The target is the NAD-binding component of a K+ transport system from Desulfobacter postgatei, possibly a single domain of that protein.

Target sequence: MKQFLIVGLGNFGFHLATHLYGKGHDVMAIDKSPVLVQSIKDLVTQAVIADATDGAALKELGVKNVDTAVFCSDRKKGWTH

Starting antibody Fv: VH: QVQLKESGPGLVAPSQSLSITCTVSGFSLTRRQVNWVRQPPGKGLEWLGMIYIDGDANYNSALKSRLSISKDNSKSQVFLKMNSLHTDDTARYYCARDDKFVLAYWGQGTTLTVSS VL: DIQMTQSPASLSASVGETVTITCRASGNIDNRLAWYQQKQGKSPQLLVYYASNLADGVPSRFSGSGSGTQYSLKINSLQPEDFGSYYCQHFRYPPFTFGGGTKLEIK

Folding the sequences together gives this model.
Amino acid sequence: MKQFLIVGLGNFGFHLATHLYGKGHDVMAIDKSPVLVQSIKDLVTQAVIADATDGAALKELGVKNVDTAVFCSDRKKGWTH
Amino acid sequence: QVQLKESGPGLVAPSQSLSITCTVSGFSLTRRQVNWVRQPPGKGLEWLGMIYIDGDANYNSALKSRLSISKDNSKSQVFLKMNSLHTDDTARYYCARDDKFVLAYWGQGTTLTVSS
Amino acid sequence: DIQMTQSPASLSASVGETVTITCRASGNIDNRLAWYQQKQGKSPQLLVYYASNLADGVPSRFSGSGSGTQYSLKINSLQPEDFGSYYCQHFRYPPFTFGGGTKLEIK
Repeated sequence: MKQFLIVGLGNFGFHLATHLYGKGHDVMAIDKSPVLVQSIKDLVTQAVIADATDGAALKELGVKNVDTAVFCSDRKKGWTH
Repeated sequence: QVQLKESGPGLVAPSQSLSITCTVSGFSLTRRQVNWVRQPPGKGLEWLGMIYIDGDANYNSALKSRLSISKDNSKSQVFLKMNSLHTDDTARYYCARDDKFVLAYWGQGTTLTVSS
Repeated sequence: DIQMTQSPASLSASVGETVTITCRASGNIDNRLAWYQQKQGKSPQLLVYYASNLADGVPSRFSGSGSGTQYSLKINSLQPEDFGSYYCQHFRYPPFTFGGGTKLEIK
């Protein structure tokens, strides 16, 4: 088991987060969209509404304690389809 | 609603093998993980292992060489097998559904007695 | 493997008292801690998850706290139905070990 942070819940981020959780990893998923966070909340360990460009918000979530962070930097307009 | 029920042999001789079945309902094994926990008479809880959604498993380090956990998603069943039984393996055996690794739903447990 | 040291092993208290049970992890578990109650002859039941969140239906007189390696369960205004055994469990990395338990007896 490893501890993952997945930032950005477009198509790629959402499927990566749920896949890692299904393999028995501890997964925190972050997006600024409340709708995307709500849709994943039962499919990962923790789902949090946050702005990933806010370093103070990320620090409060304990991101330094994760084994791996993945930032899904695709444009959210292009991936919400 | 969510239910788990353990079914096992009750009494087994030393050196033989244990097989316990956890039958689940109200949820899918493709979306939830299941843990095994035992409790010897008058003693505390001991985590035995778990089966992940993908079917891989993890085990108690001290018992790993004797344990096997598997499942059949279509039958809603999780299986615990333990080889080379000792009298110290006498306990109540539980299966429990975890939600995000927290054991929210427990079966009633089944008693195994290992005696000659 | 992370070991959980739970104390006290047994505790006797009167109705209306406040009691505290503690668990120490041998390494940082980053709030990946659950508390369970087991009444005599029954299956364990989840009380607290992620160190401080009450499970559904758990009375507000129960509270969890702690961080890092030190965690506590507090029961305010103890009731007769609270007697039984209490266990902590970490879920940071497998194996997900339990504490040794605390038997709570009501005077």

The site spans helical residues H19, Y21, G22, K23 and K41, strand residues Q3, D26 and Q46, and loop residues including M1, G24, H25 and D42 through T45. Antibody residues are labeled heavy or light and numbered sequentially along each chain; unlabeled residues belong to the target. All structures and outcomes here are computed, and none has been tested experimentally. Each variant is built on and compared with the reference, the best design up to that point.

Heavy Q33->I, in CDR-H1, leaves the calculation indifferent, and the starting design remains the reference. The glutamine only grazes Y21 and G24, and the isoleucine finds no steady partner, so there seems to be little to lose.

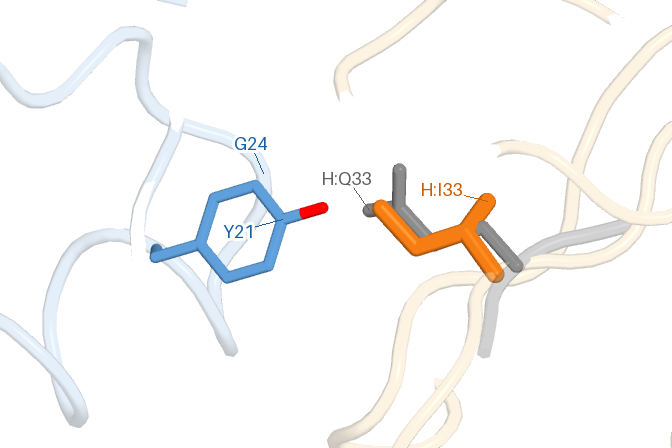
Heavy Q33->I near target Y21 and G24, with the old side chain gray, the new one orange and target residues blue, as in all the close-ups. These views use one predicted model apiece and draw its polar contacts as dashes; the text follows the consensus of the predictions, so the two can differ.

Heavy R31->D + heavy F101->V + light Y93->L is disfavored and yields no reliable binding geometry. Heavy R31 and light Y93 merely brush L43 and M1, whereas heavy F101, in CDR-H3, lies against M1, Y21, G24 and H25. A valine probably cannot span that surface, although the mutations are not tested separately.

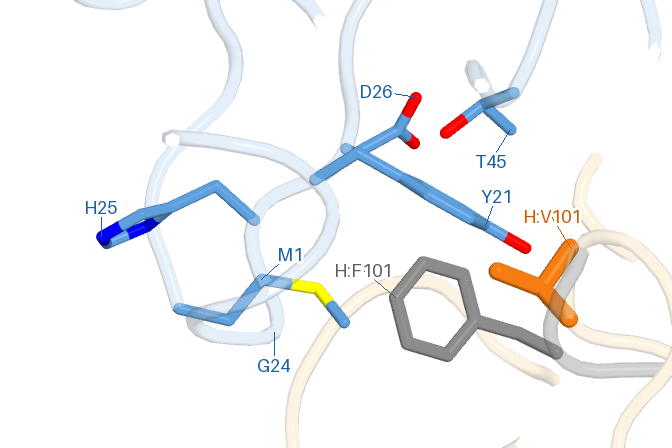
Heavy F101->V, overlaid on the reference pose, with target M1, Y21, G24, H25, D26 and T45.

The calculation favors heavy Y52->T, which becomes the reference. This CDR-H2 threonine rests on K23 and G24 just as the tyrosine does. Elsewhere, heavy F101 gains contact with D26 and T45, and light D30 forms a hydrogen bond to N65. The smaller side chain may let the surrounding loops settle more closely.

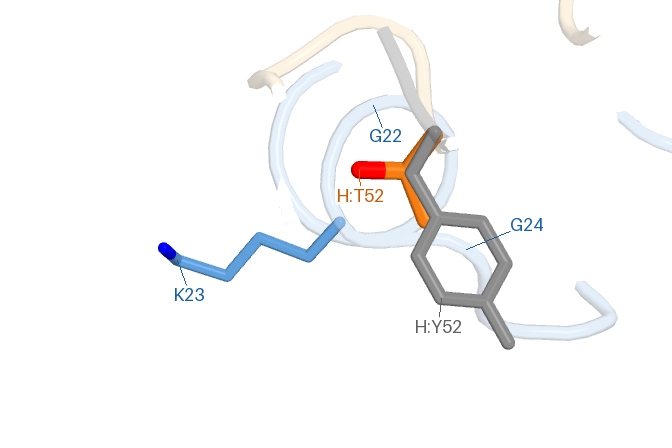
Heavy Y52->T beside target G22, K23 and G24.

Heavy T52->Y + light F96->Y is strongly disfavored, with no dependable model of the complex. The heavy mutation only restores the starting residue, so this variant differs from the start by a single hydroxyl in CDR-L3. Light F96 packs against M1, and that nonpolar contact apparently has no room or partner for a polar group.

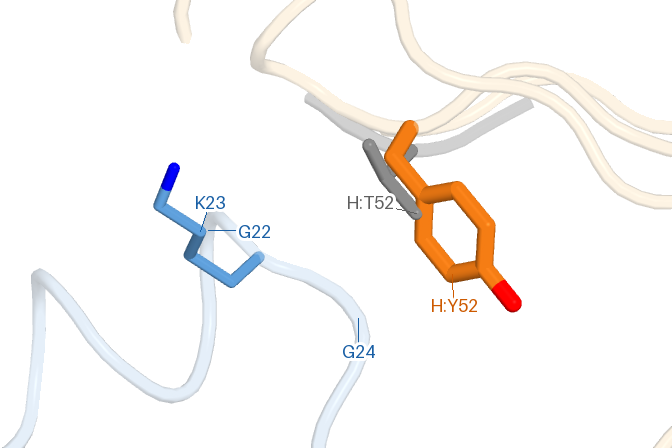
Heavy T52->Y beside target G22, K23 and G24.

Heavy D54->N + heavy D56->V + light F91->Y is disfavored by a wide margin, and its placement is uncertain. Heavy D54 forms a salt bridge with K23 and a backbone hydrogen bond with G22, while heavy D56 and light F91 sit at the fringes of K23 and M1. Removing both CDR-H2 carboxylates beside a lysine is a plausible cause, though the light mutation may contribute.

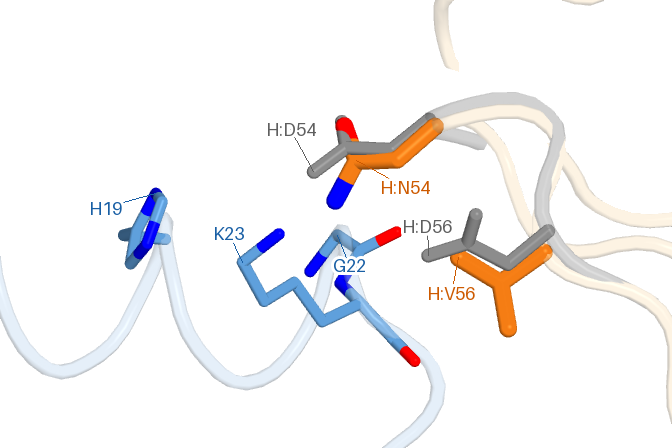
Heavy D54->N and heavy D56->V, overlaid on the reference pose, with target H19, G22 and K23.

Heavy I53->Q + light Y50->K is neither favored nor disfavored, and is not kept. The glutamine retains the isoleucine's contact with G22 but gives up Y21, and the CDR-L2 lysine largely loses the tyrosine's packing on Q46. Heavy F101 also leaves G24. A new salt bridge from heavy K100 to D42 and a backbone hydrogen bond between light R92 and Q3 may offset these losses.

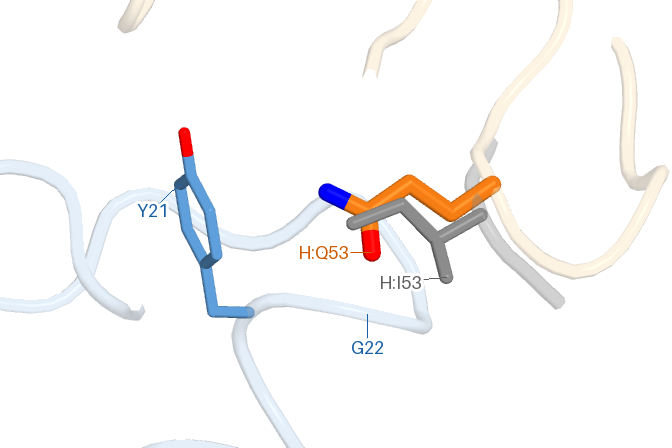
Heavy I53->Q near target Y21 and G22.

The calculation strongly disfavors heavy Q33->T + light R92->F and cannot place the antibody with confidence. Heavy Q33 has already proved replaceable, which directs suspicion to CDR-L3. There light R92 hydrogen-bonds to Q3 and the backbone of N65, interactions a phenyl ring cannot supply.

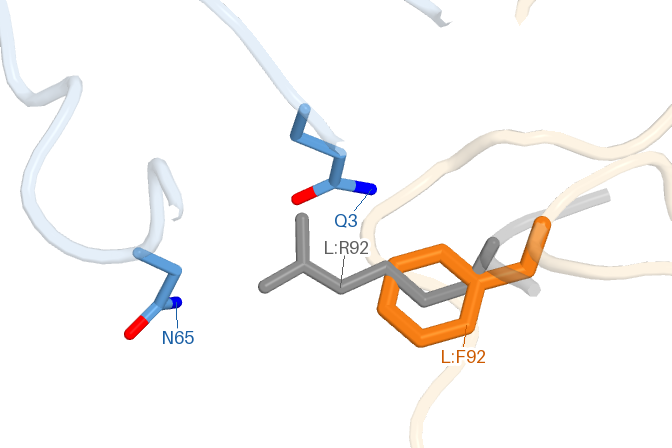
Light R92->F near target Q3 and N65.

Heavy F101->V + light D30->Y is heavily disfavored, leaving no trustworthy pose. It removes the ring covering M1, G24, H25, D26 and T45, together with the CDR-L1 aspartate bonded to N65. This second setback with valine is consistent with a need for a broad side chain at heavy 101, but the bulky tyrosine could also interfere.

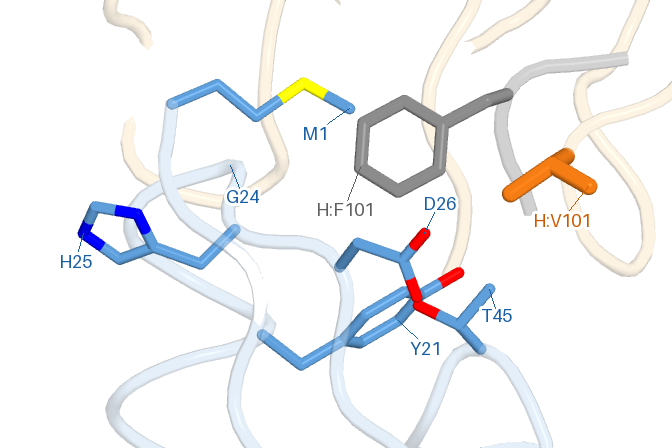
Heavy F101->V among target M1, Y21, G24, H25, D26 and T45.

Heavy K100->L + light D30->N is also sharply disfavored, without a settled pose. Heavy K100, in CDR-H3, makes a backbone hydrogen bond with Y21, lies along T45 and donates a hydrogen bond to the backbone of K41. Leucine has no side-chain donor, whereas asparagine could in principle still bond to N65, so the lysine seems the greater loss.

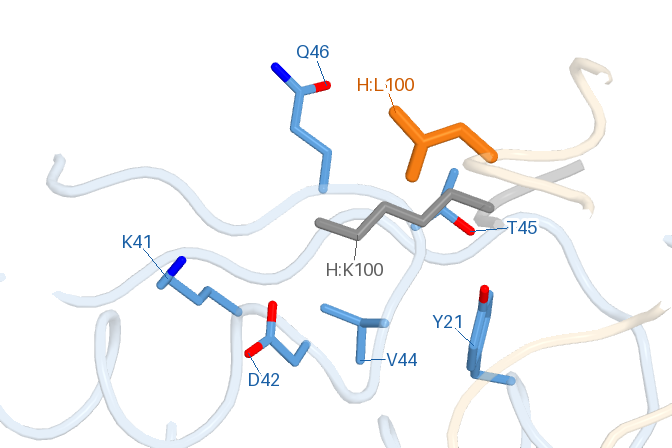
Heavy K100->L with target Y21, K41, D42, V44, T45 and Q46.

Light D30->E + light F91->S is favored, and both mutations pass into the reference. The glutamate only skims Q3 and N65, giving up the aspartate's hydrogen bond, and the serine stays as marginal to M1 as the phenylalanine. Light R92 and light Y93 lose bonds to N65 and D67, while heavy R32 gains one to the backbone of D42. These contacts do not readily explain the improvement.

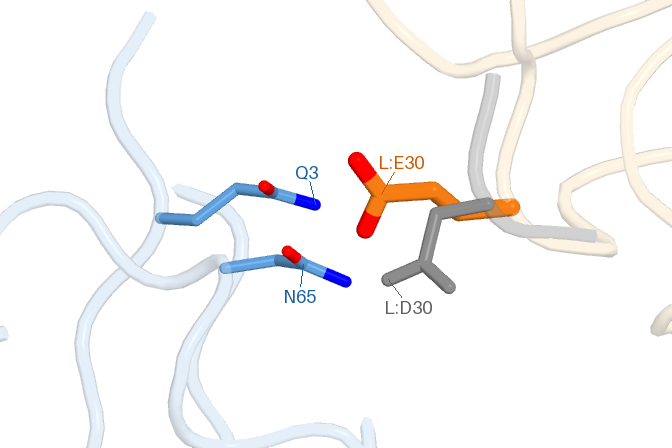
Light D30->E near target Q3 and N65.

Heavy K100->L + light Y50->F + light Y93->R is strongly disfavored, and no convincing complex emerges. In this reference heavy K100 also pairs with D42, so leucine forfeits a salt bridge as well as the bond to K41. Light Y50 rests on Q46 and light Y93 hardly reaches M1. The recurring leucine is the likeliest cause, though it is never tested alone.

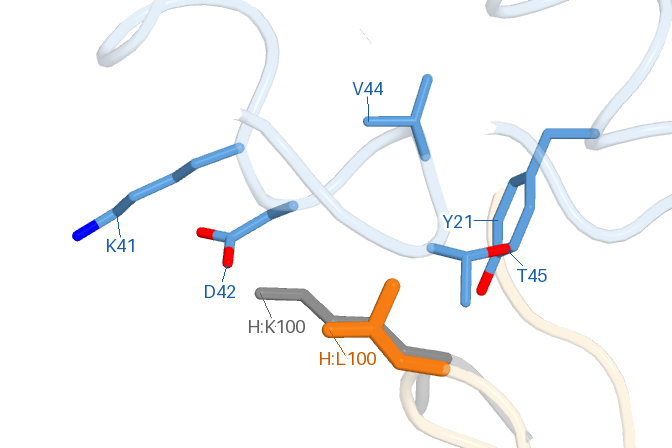
Heavy K100->L, overlaid on the reference pose, with target Y21, K41, D42, V44 and T45.

For heavy I53->M + light R32->T + light R92->T, the calculation is strongly unfavorable and the pose unresolved. Heavy I53 packs against Y21 and G22, with a backbone bond to the latter. Light R32, in CDR-L1, forms a salt bridge with D26, and light R92 bonds to Q3. Short, neutral threonines probably cannot reach either strand residue.

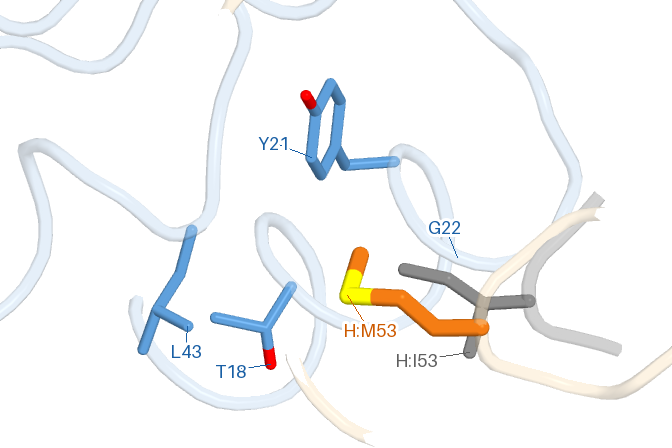
Heavy I53->M near target T18, Y21, G22 and L43.

Heavy I53->T + light R92->T is likewise strongly disfavored and gives no reliable pose, even with light R32 intact. Threonine offers Y21 and G22 less nonpolar surface than isoleucine does. Since polar glutamine is tolerated at heavy 53 in an earlier variant, losing the long donor to Q3 is the more likely explanation.

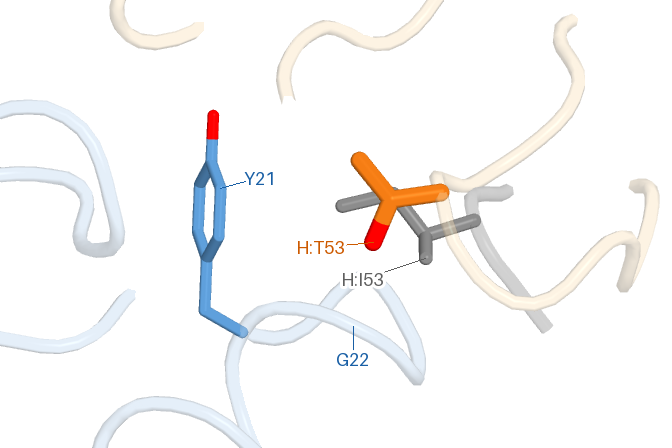
Heavy I53->T near target Y21 and G22.

Light R32->E + light S91->F is disfavored by a large margin, with the antibody's position left in doubt. Phenylalanine at light 91, on the edge of M1, is compatible with earlier references. The charge reversal is therefore the main suspect, as it turns the salt bridge with D26 into a probable repulsion.

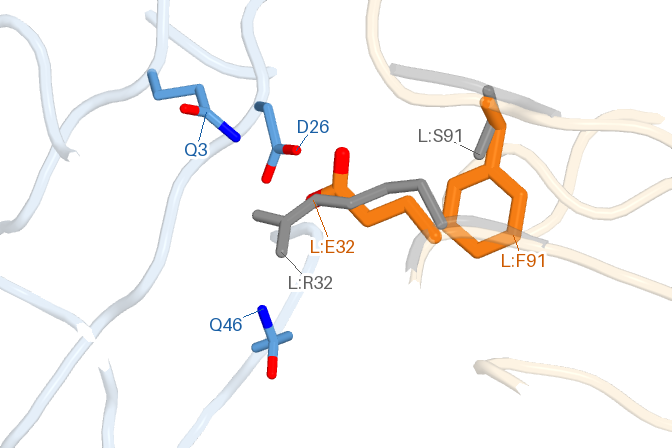
Light R32->E and light S91->F, overlaid on the reference pose, with target Q3, D26 and Q46.

Heavy Q33->I + heavy K100->R + light Y50->M is favored by the calculation and becomes the reference. The isoleucine now packs on Y21 and G22, and the methionine keeps the contact with Q46. Arginine preserves the lysine's interactions and adds packing and a backbone hydrogen bond with D42, despite lying near the positive K41. Heavy D98 gains hydrogen bonds to Y21 and heavy R32 meets L43, while heavy I53 releases Y21 and heavy D54 releases G22. No mutation can be credited alone, and the isoleucine by itself is neutral in the starting design.

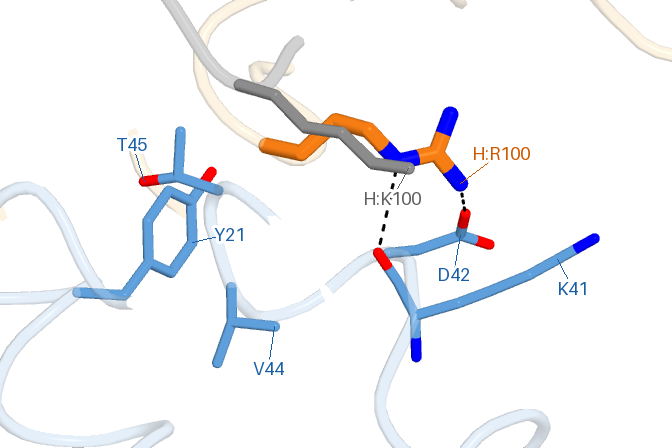
Heavy K100->R with target Y21, K41, D42, V44 and T45.

This last variant is the best overall, carrying heavy Q33->I + Y52->T + K100->R and light D30->E + Y50->M + F91->S. The calculation favors it strongly over the start, although confidence in its predicted interface is only moderate.

Final design: VH: QVQLKESGPGLVAPSQSLSITCTVSGFSLTRRIVNWVRQPPGKGLEWLGMITIDGDANYNSALKSRLSISKDNSKSQVFLKMNSLHTDDTARYYCARDDRFVLAYWGQGTTLTVSS VL: DIQMTQSPASLSASVGETVTITCRASGNIENRLAWYQQKQGKSPQLLVYMASNLADGVPSRFSGSGSGTQYSLKINSLQPEDFGSYYCQHSRYPPFTFGGGTKLEIK

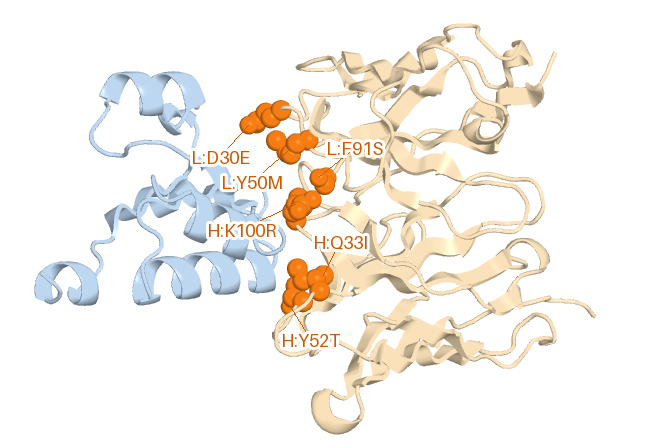
The final complex, with the target pale blue, the antibody pale orange and side chains that differ from the start as orange spheres.

Against this target, the predictions favor a long, positive side chain at heavy 100 for D42 and the K41 backbone, an acid at heavy 54 for K23, and arginines at light 32 and light 92 for D26 and Q3. Between these polar anchors, they favor phenylalanines at heavy 101 and light 96 around M1, with the heavy ring extending toward Y21, G24 and H25. Small threonine is preferred to tyrosine at heavy 52, while heavy 33 and light 50 accept nonpolar side chains against Y21 and Q46. The changes to avoid are neutralizing or reversing the anchors, shrinking heavy F101 and adding a hydroxyl to light F96, with the caveat that most of these lessons are inferred from mutations made in combination.